# Nanobody substitutions against a Synergistales DsrE family protein

Target, a DsrE family protein from Synergistales: MSADTSGQLLVLWTSTERETVDNMVFLYTMNSKIKGWWEEVTLLIWGSTARLVAEDETIRENIQGFLENGIRVIACRKCAENLGVAEKLESMGIEVFYTGEFLTEWMKSGKALLSV

Starting binder, a 125-residue nanobody (VHH): DVQLVESGGGLVQPGGSLRLSCAASGRTSSHFAVGWFRQAPGKAREFVVAIISDNFTLDAVSLEGRFTISRDNAKNTVYLQINSLRPEDTAVYYCASPEPGRGLRLDEPENYKYWGQGTLVTVSS

A model of the two together, with the target as the first chain:
Amino acid sequence: MSADTSGQLLVLWTSTERETVDNMVFLYTMNSKIKGWWEEVTLLIWGSTARLVAEDETIRENIQGFLENGIRVIACRKCAENLGVAEKLESMGIEVFYTGEFLTEWMKSGKALLSV
Amino acid sequence: DVQLVESGGGLVQPGGSLRLSCAASGRTSSHFAVGWFRQAPGKAREFVVAIISDNFTLDAVSLEGRFTISRDNAKNTVYLQINSLRPEDTAVYYCASPEPGRGLRLDEPENYKYWGQGTLVTVSS
Repeated sequence: MSADTSGQLLVLWTSTERETVDNMVFLYTMNSKIKGWWEEVTLLIWGSTARLVAEDETIRENIQGFLENGIRVIACRKCAENLGVAEKLESMGIEVFYTGEFLTEWMKSGKALLSV
Repeated sequence: DVQLVESGGGLVQPGGSLRLSCAASGRTSSHFAVGWFRQAPGKAREFVVAIISDNFTLDAVSLEGRFTISRDNAKNTVYLQINSLRPEDTAVYYCASPEPGRGLRLDEPENYKYWGQGTLVTVSS
């Protein structure tokens, strides 16, 4: 009937600590998709990570790798606007919108959430 | 539209080594995935290894780590190093790439859109 929602992962990414980003957040996000652990993987940029994405070229290169390999990348518009980076994130192909209702519905539907 | 061209196949003795190349052209990037598959006569196409970057590779477990993949972004070329060759490694080797942006596990040939012509590796004593 409908698709199995157990195959969907949302990674809520708020930590800017670089070793955690490189060795956990980005590592798990990419491997989850390319190794088939999750059918659908979404990375949600929220908080100061929006500035990190806008300002760090190595981080931007990783985001492009996610987009090219079928990982959905979305960002909180309010945070991005408060930090002055919304247009930069949109220019990279990141979906920027008011994500509060999206996150709330995600959690209420019982789909997998990894908060980092 | 991506074009992939394999090279480097040939006849080798058991225990030898060989390096295959996959040159990419057309709409490519430093982050596009490349997978290697092989097909022996009368057999199904078998996943060998895939790469997105040096930090993101996926190997077929059954090949015991004898196959090593790398890429040179300046040349848009992916290399497959095959070590400790065995007669059962005899096959046509294909490189392939998925359509960018599609959700993909990399070990399934159905997820690959662009395929090279293949290069024959023959292992015989």

The site was mostly helical, spanning target residues Phe26 to Gly36 and Glu61 to Gly70. In the starting model, binder Ile52 and Phe56 (CDR2) covered a nonpolar patch formed by target Leu27, Met30 and Ile34. Binder Ser29 and His31 (CDR1) met the helix bearing Glu61, Glu68 and Asn69, while CDR3 hydrogen-bonded to the target backbone at Ile34 and Glu68.

All structures and binding effects described here were computed, and none was measured. Numbering is sequential along each chain and follows no antibody scheme. Every substitution was made in the binder, on the best design available at that point, called the parent sequence.

## Trial 1: H31K + F56I

For binding to the target, H31K + F56I was predicted to be very harmful. In the parent sequence, His31 had hydrogen-bonded to target Glu61 and Asn69 and rested against Gly65, while Phe56 had covered target Leu27 and Met30. The variant could not be placed reliably on the target. Both substitutions removed a flat ring from the interface, but their effects could not be separated, and the pair was discarded.

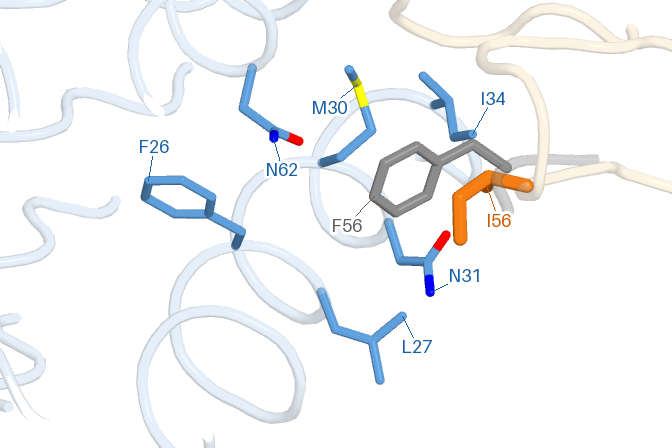
F56I laid onto the parent's pose near target Leu27, Met30 and Ile34, with the old side chain gray, the new one orange and target residues blue. Throughout, dashed lines are the polar contacts of just the one model drawn; a bond that most other predictions lack is treated as absent in the text.

## Trial 2: G101K

The G101K variant was a keeper, predicted to bind better, and became the parent sequence. Gly101 in CDR3 had made a backbone hydrogen bond with target Glu68, whereas Lys101 only grazed Glu68 and Gly70. Elsewhere, the backbone of binder Thr57 gained a hydrogen bond to target Lys35, Pro100 settled against Glu68, and Arg102 came near the like-charged target Arg72. A positive charge may suit the surroundings of Glu68, but Lys101 formed no salt bridge, so the benefit may have come from loop rearrangement.

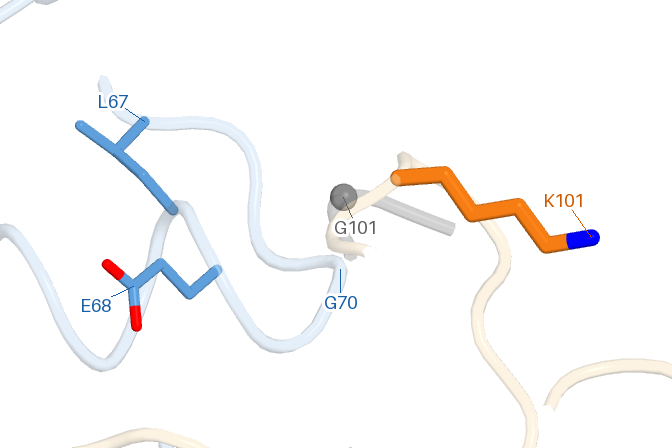
G101K beside target Leu67, Glu68 and Gly70.

## Trial 3: F32N

Against the target, the F32N variant was predicted to perform far worse than the parent sequence and was rejected. Phe32 in CDR1 had made only marginal contact with target Glu68, yet with Asn32 no dependable complex emerged. So light a contact did not explain the loss. Possibly a nonpolar side chain here supported the binder's own loops in a way that small, polar asparagine could not.

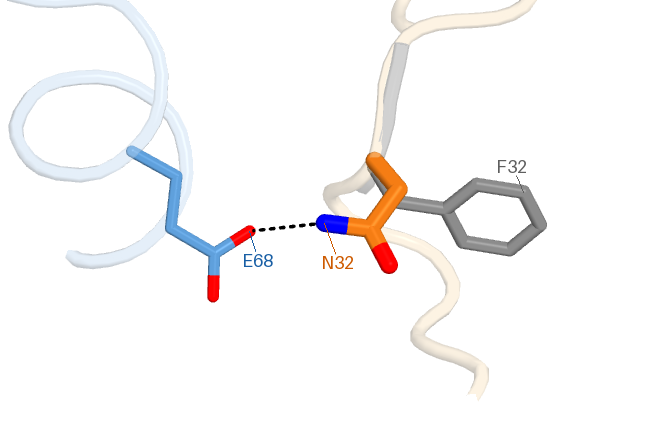
F32N beside target Glu68.

## Trial 4: R102N + L106K

For modelled binding, R102N + L106K was harmful, and the parent sequence stayed. Arg102 had formed a salt bridge with target Glu95 while lying against Arg72, and Leu106 had rested on target Ile34. Neither replacement held a lasting contact. The binder moved on the target, also losing the Thr57 bond to target Lys35 and the contact of Leu104 with target Asn69. Losing the salt bridge or bringing a charge toward nonpolar Ile34 could each have contributed.

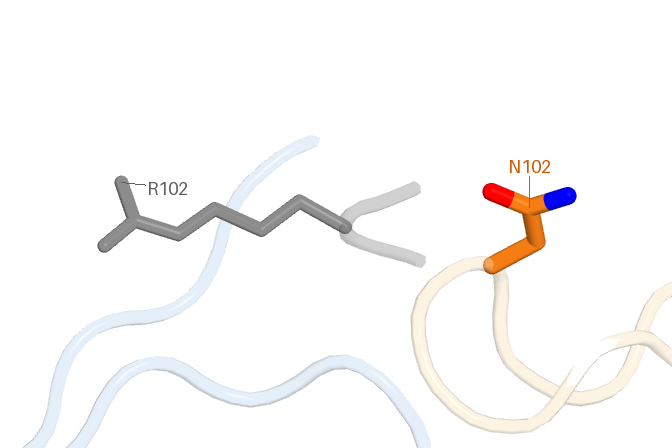
R102N with the earlier binder laid onto the new pose and no target residue close enough to draw.

## Trial 5: N55R

The N55R variant brought no predicted gain or loss and was not carried forward. Asn55 in CDR2 had only brushed target Leu27 and Asn31. The longer arginine reached the backbone of target Asp22 and hydrogen-bonded to it. An exposed bond like this competes with water, which may be why it added nothing.

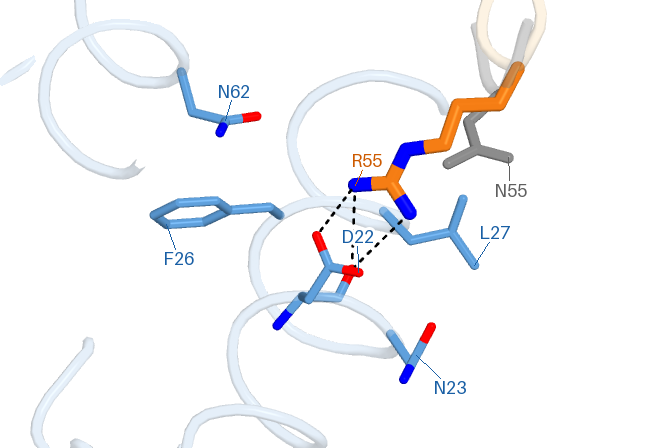
N55R near target Asp22, Phe26 and Leu27.

## Trial 6: I52D + F56H

Against the target, the I52D + F56H variant performed far worse than the parent sequence in the predictions and was dropped. Ile52 had sat against target Met30, Ile34 and Asn69, and Phe56 against Leu27, Met30 and Asn31. The variant had no trustworthy binding arrangement. Burying aspartate against nonpolar residues is costly, and histidine is smaller and more polar than phenylalanine, so either could have spoiled the fit.

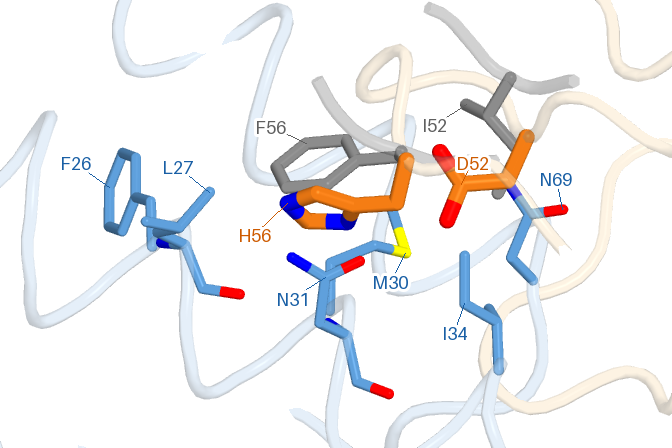
I52D + F56H laid onto the parent's pose near target Leu27, Met30, Ile34 and Asn69.

## Trial 7: F56L

For binding to the target, F56L was computed to be very harmful and was rejected. The contacts of Phe56 with target Leu27, Met30 and Asn31 gave way to a complex that could not be modelled with confidence. This trial isolated position 56. Since leucine is also hydrophobic, the result suggested that the patch needed the size and flat face of the phenyl ring as well.

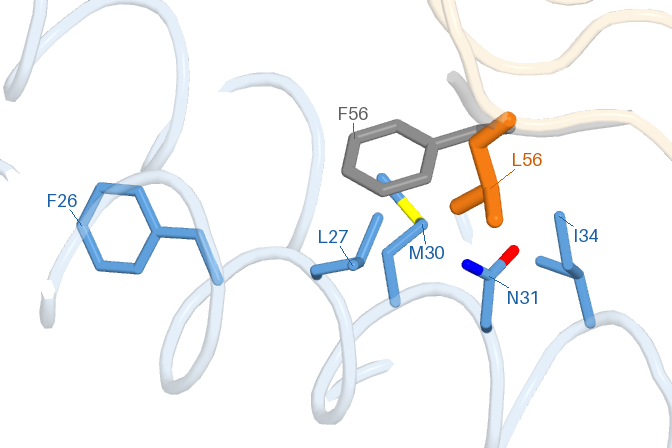
F56L laid onto the parent's pose near target Leu27, Met30 and Asn31.

## Trial 8: H31G

The H31G variant was one to drop, with far worse predicted binding. His31 had lain against target Glu61 and Gly65, hydrogen-bonding to the Glu61 backbone and, through its own backbone, to Asn69. With Gly31, the binder found no convincing position. Glycine removed the ring that fitted over the helix at Gly65, and its flexibility may also have loosened CDR1.

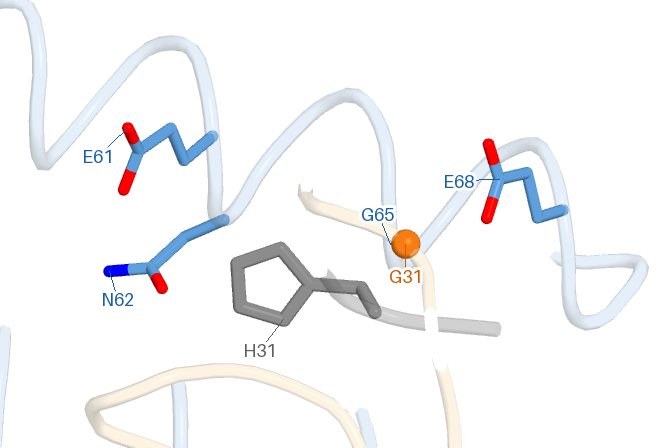
H31G beside target Glu61, Gly65 and Glu68.

## Trial 9: L58D + L104G

Against the target, the L58D + L104G variant was predicted to perform far better than the parent sequence, which it replaced. Leu58 in CDR2 had simply leaned on target Lys35, whereas Asp58 formed a salt bridge with it. In CDR3, Leu104 had contacted target Asn69, and Gly104 just skimmed Lys33, Ile34 and Asn69.

Binder Arg27 also gained a salt bridge with target Glu68, and His31 added contacts with Gln64 and Glu68. The hydrogen bonds from Ser29 to target Glu68 and from Thr57 to target Lys35 disappeared, as did the Phe56 contact with Asn31. Charge pairing at Lys35 was a plausible source of the gain, as was relief of crowding in CDR3, but neither substitution was tested alone.

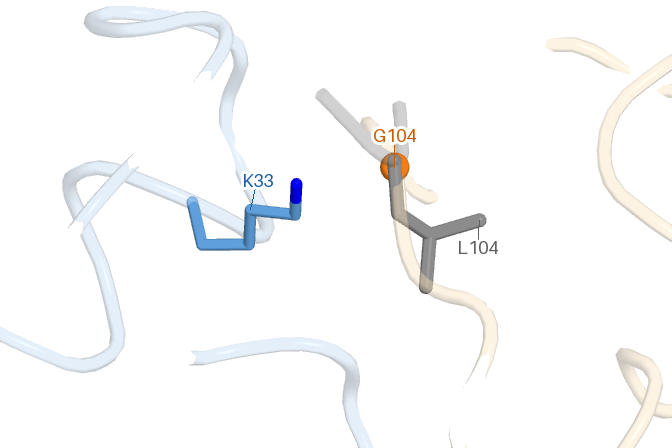
L104G near target Lys33, with the earlier binder laid onto the new pose.

## Trial 10: R27K + R105F

For predicted binding, R27K + R105F was very harmful, and neither substitution was kept. Arg27 in CDR1 had paired with target Glu68, and Arg105 in CDR3 had lain along target Lys35 and Gly36. The variant gave no reliable complex. Lysine retained the charge but lacked arginine's reach and forked head, while phenylalanine put a rigid ring in place of a flexible, charged chain. Which mattered more remained unresolved.

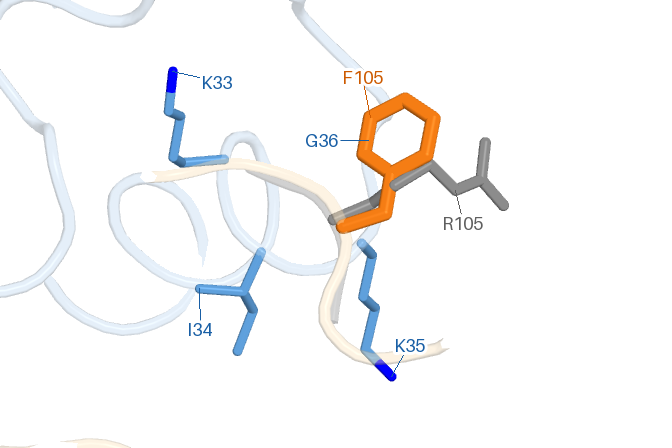
R105F beside target Ile34, Lys35 and Gly36.

## Trial 11: N55R

The N55R variant of the newer parent sequence was a drop, predicted to bind far worse. Asn55 had scarcely reached target Leu27. Arg55 formed a salt bridge with target Asp22, hydrogen-bonded to Asn62 and lay against Phe26 and Met30. Binder Ile52, Ser53 and Thr57 also gained contacts, but Phe56 lost target Phe26 and Leu27, and Phe32 lost target Glu68.

The arginine may have competed with Phe56 for the nonpolar patch. The same substitution had been neutral in trial 5, so its effect appeared to depend on the rest of the binder.

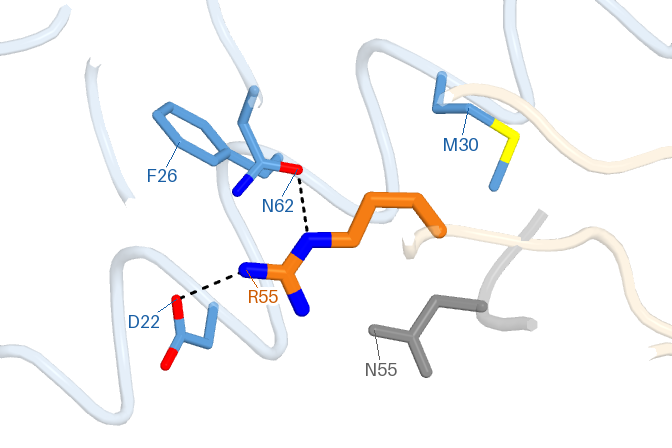
N55R among target Asp22, Phe26, Met30 and Asn62.

## Trial 12: E99R

Against the target, the E99R variant was predicted to perform on par with the parent sequence, which was retained. Neither Glu99 nor Arg99 in CDR3 made a persistent target contact, although binder Arg105 lost its contact with target Lys35. The charge reversal was probably tolerated because it lay outside the contact surface.

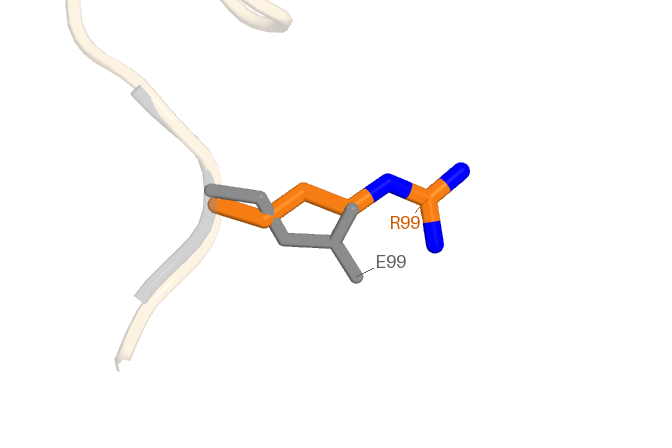
E99R, with no target residue close enough to draw.

## Trial 13: F32I

For binding to the target, F32I was predicted to be beneficial, and it entered the parent sequence. Phe32 had by now been resting against target Glu68, while Ile32 lay only lightly on Glu68 and Asn69. The backbone of neighbouring Ala33 gained a hydrogen bond to target Asn69. The Arg27 salt bridge with Glu68 was lost, along with the contacts of His31 with Gly65 and of Phe56 with Phe26.

Read alongside F32N, this suggested that position 32 needed nonpolar character but no ring. The smaller isoleucine may have let the binder backbone approach Asn69.

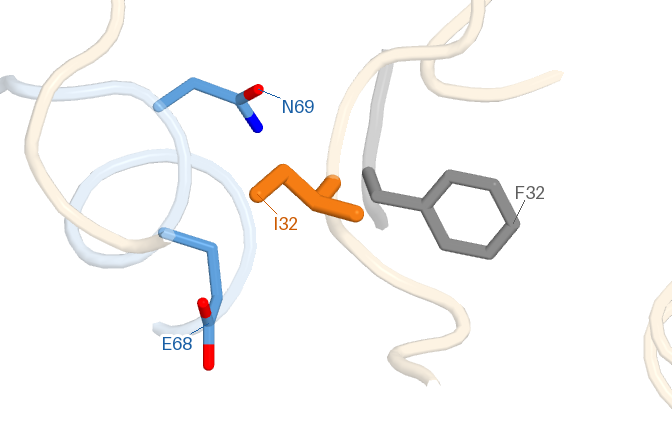
F32I beside target Glu68 and Asn69.

## Trial 14: P100T

The P100T variant showed no gain and no loss in predicted binding and was not adopted. Proline and threonine at this CDR3 position both made only glancing contact with target Glu68. Binder Ser29 regained its hydrogen bond to Glu68 without evident benefit. The loop apparently did not depend on proline's rigidity here.

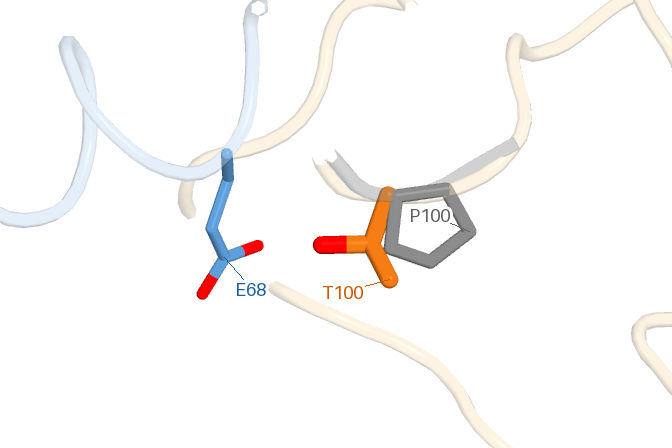
P100T beside target Glu68.

## Trial 15: F56L + G103L

Against the target, the F56L + G103L variant was computed to perform far worse than the parent sequence and was discarded. Phe56 had covered target Leu27 and Met30, and Gly103 in CDR3 had passed lightly over target Lys33, Asn69 and Gly70. No credible complex was found for the variant. Leu103 may have crowded the loop, but F56L alone had done similar damage in trial 7, so G103L could not be judged.

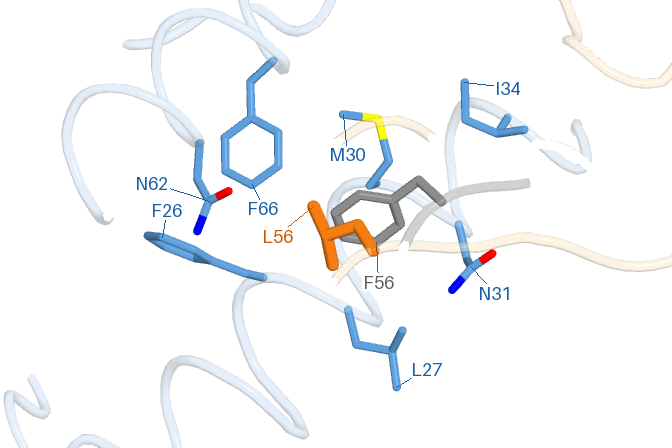
F56L laid onto the parent's pose near target Phe26, Leu27 and Met30.

## The final design

The best design came from trial 13 and carried F32I + L58D + G101K + L104G. It was predicted to bind far better than the starting nanobody, with a confidently modelled interface.

Final sequence: DVQLVESGGGLVQPGGSLRLSCAASGRTSSHIAVGWFRQAPGKAREFVVAIISDNFTDDAVSLEGRFTISRDNAKNTVYLQINSLRPEDTAVYYCASPEPKRGGRLDEPENYKYWGQGTLVTVSS

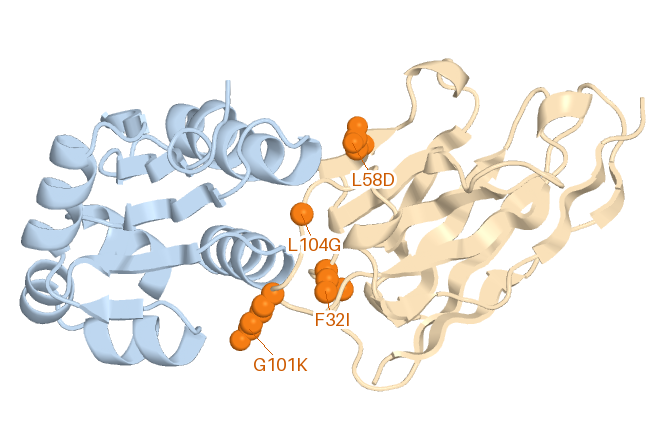
The whole final complex, with the target pale blue, the binder pale orange and the side chains that differ from the start as orange spheres.

## What the predictions favored

The predictions favored a hydrophobic CDR2 face, with binder Phe56 over target Leu27 and Met30, and Ile52 against Met30, Ile34 and Asn69. Even leucine could not stand in for Phe56, while Ile52 was never changed alone. In CDR1, they favored His31 along target Glu61, Gln64 and Glu68, followed by a compact nonpolar residue at 32. The backbones of His31 and Ala33 both hydrogen-bonded to target Asn69.

Around this core, an acidic residue at binder position 58, facing target Lys35, was favored in combination with glycine at 104. Lysine was preferred to glycine at 101, and its backbone bonded to target Glu68 in the final model. Binder Leu106 held target Ile34 through both backbone and side chain, with Arg105 against Gly36. Positions 99 and 100 tolerated the substitutions tried.

The changes to avoid, by these predictions, were replacing Phe56, stripping the His31 side chain, making position 32 small and polar, and putting arginine at 55. Added hydrogen bonds and salt bridges did not reliably improve modelled binding, and did not make up for disturbing the Phe56 contacts.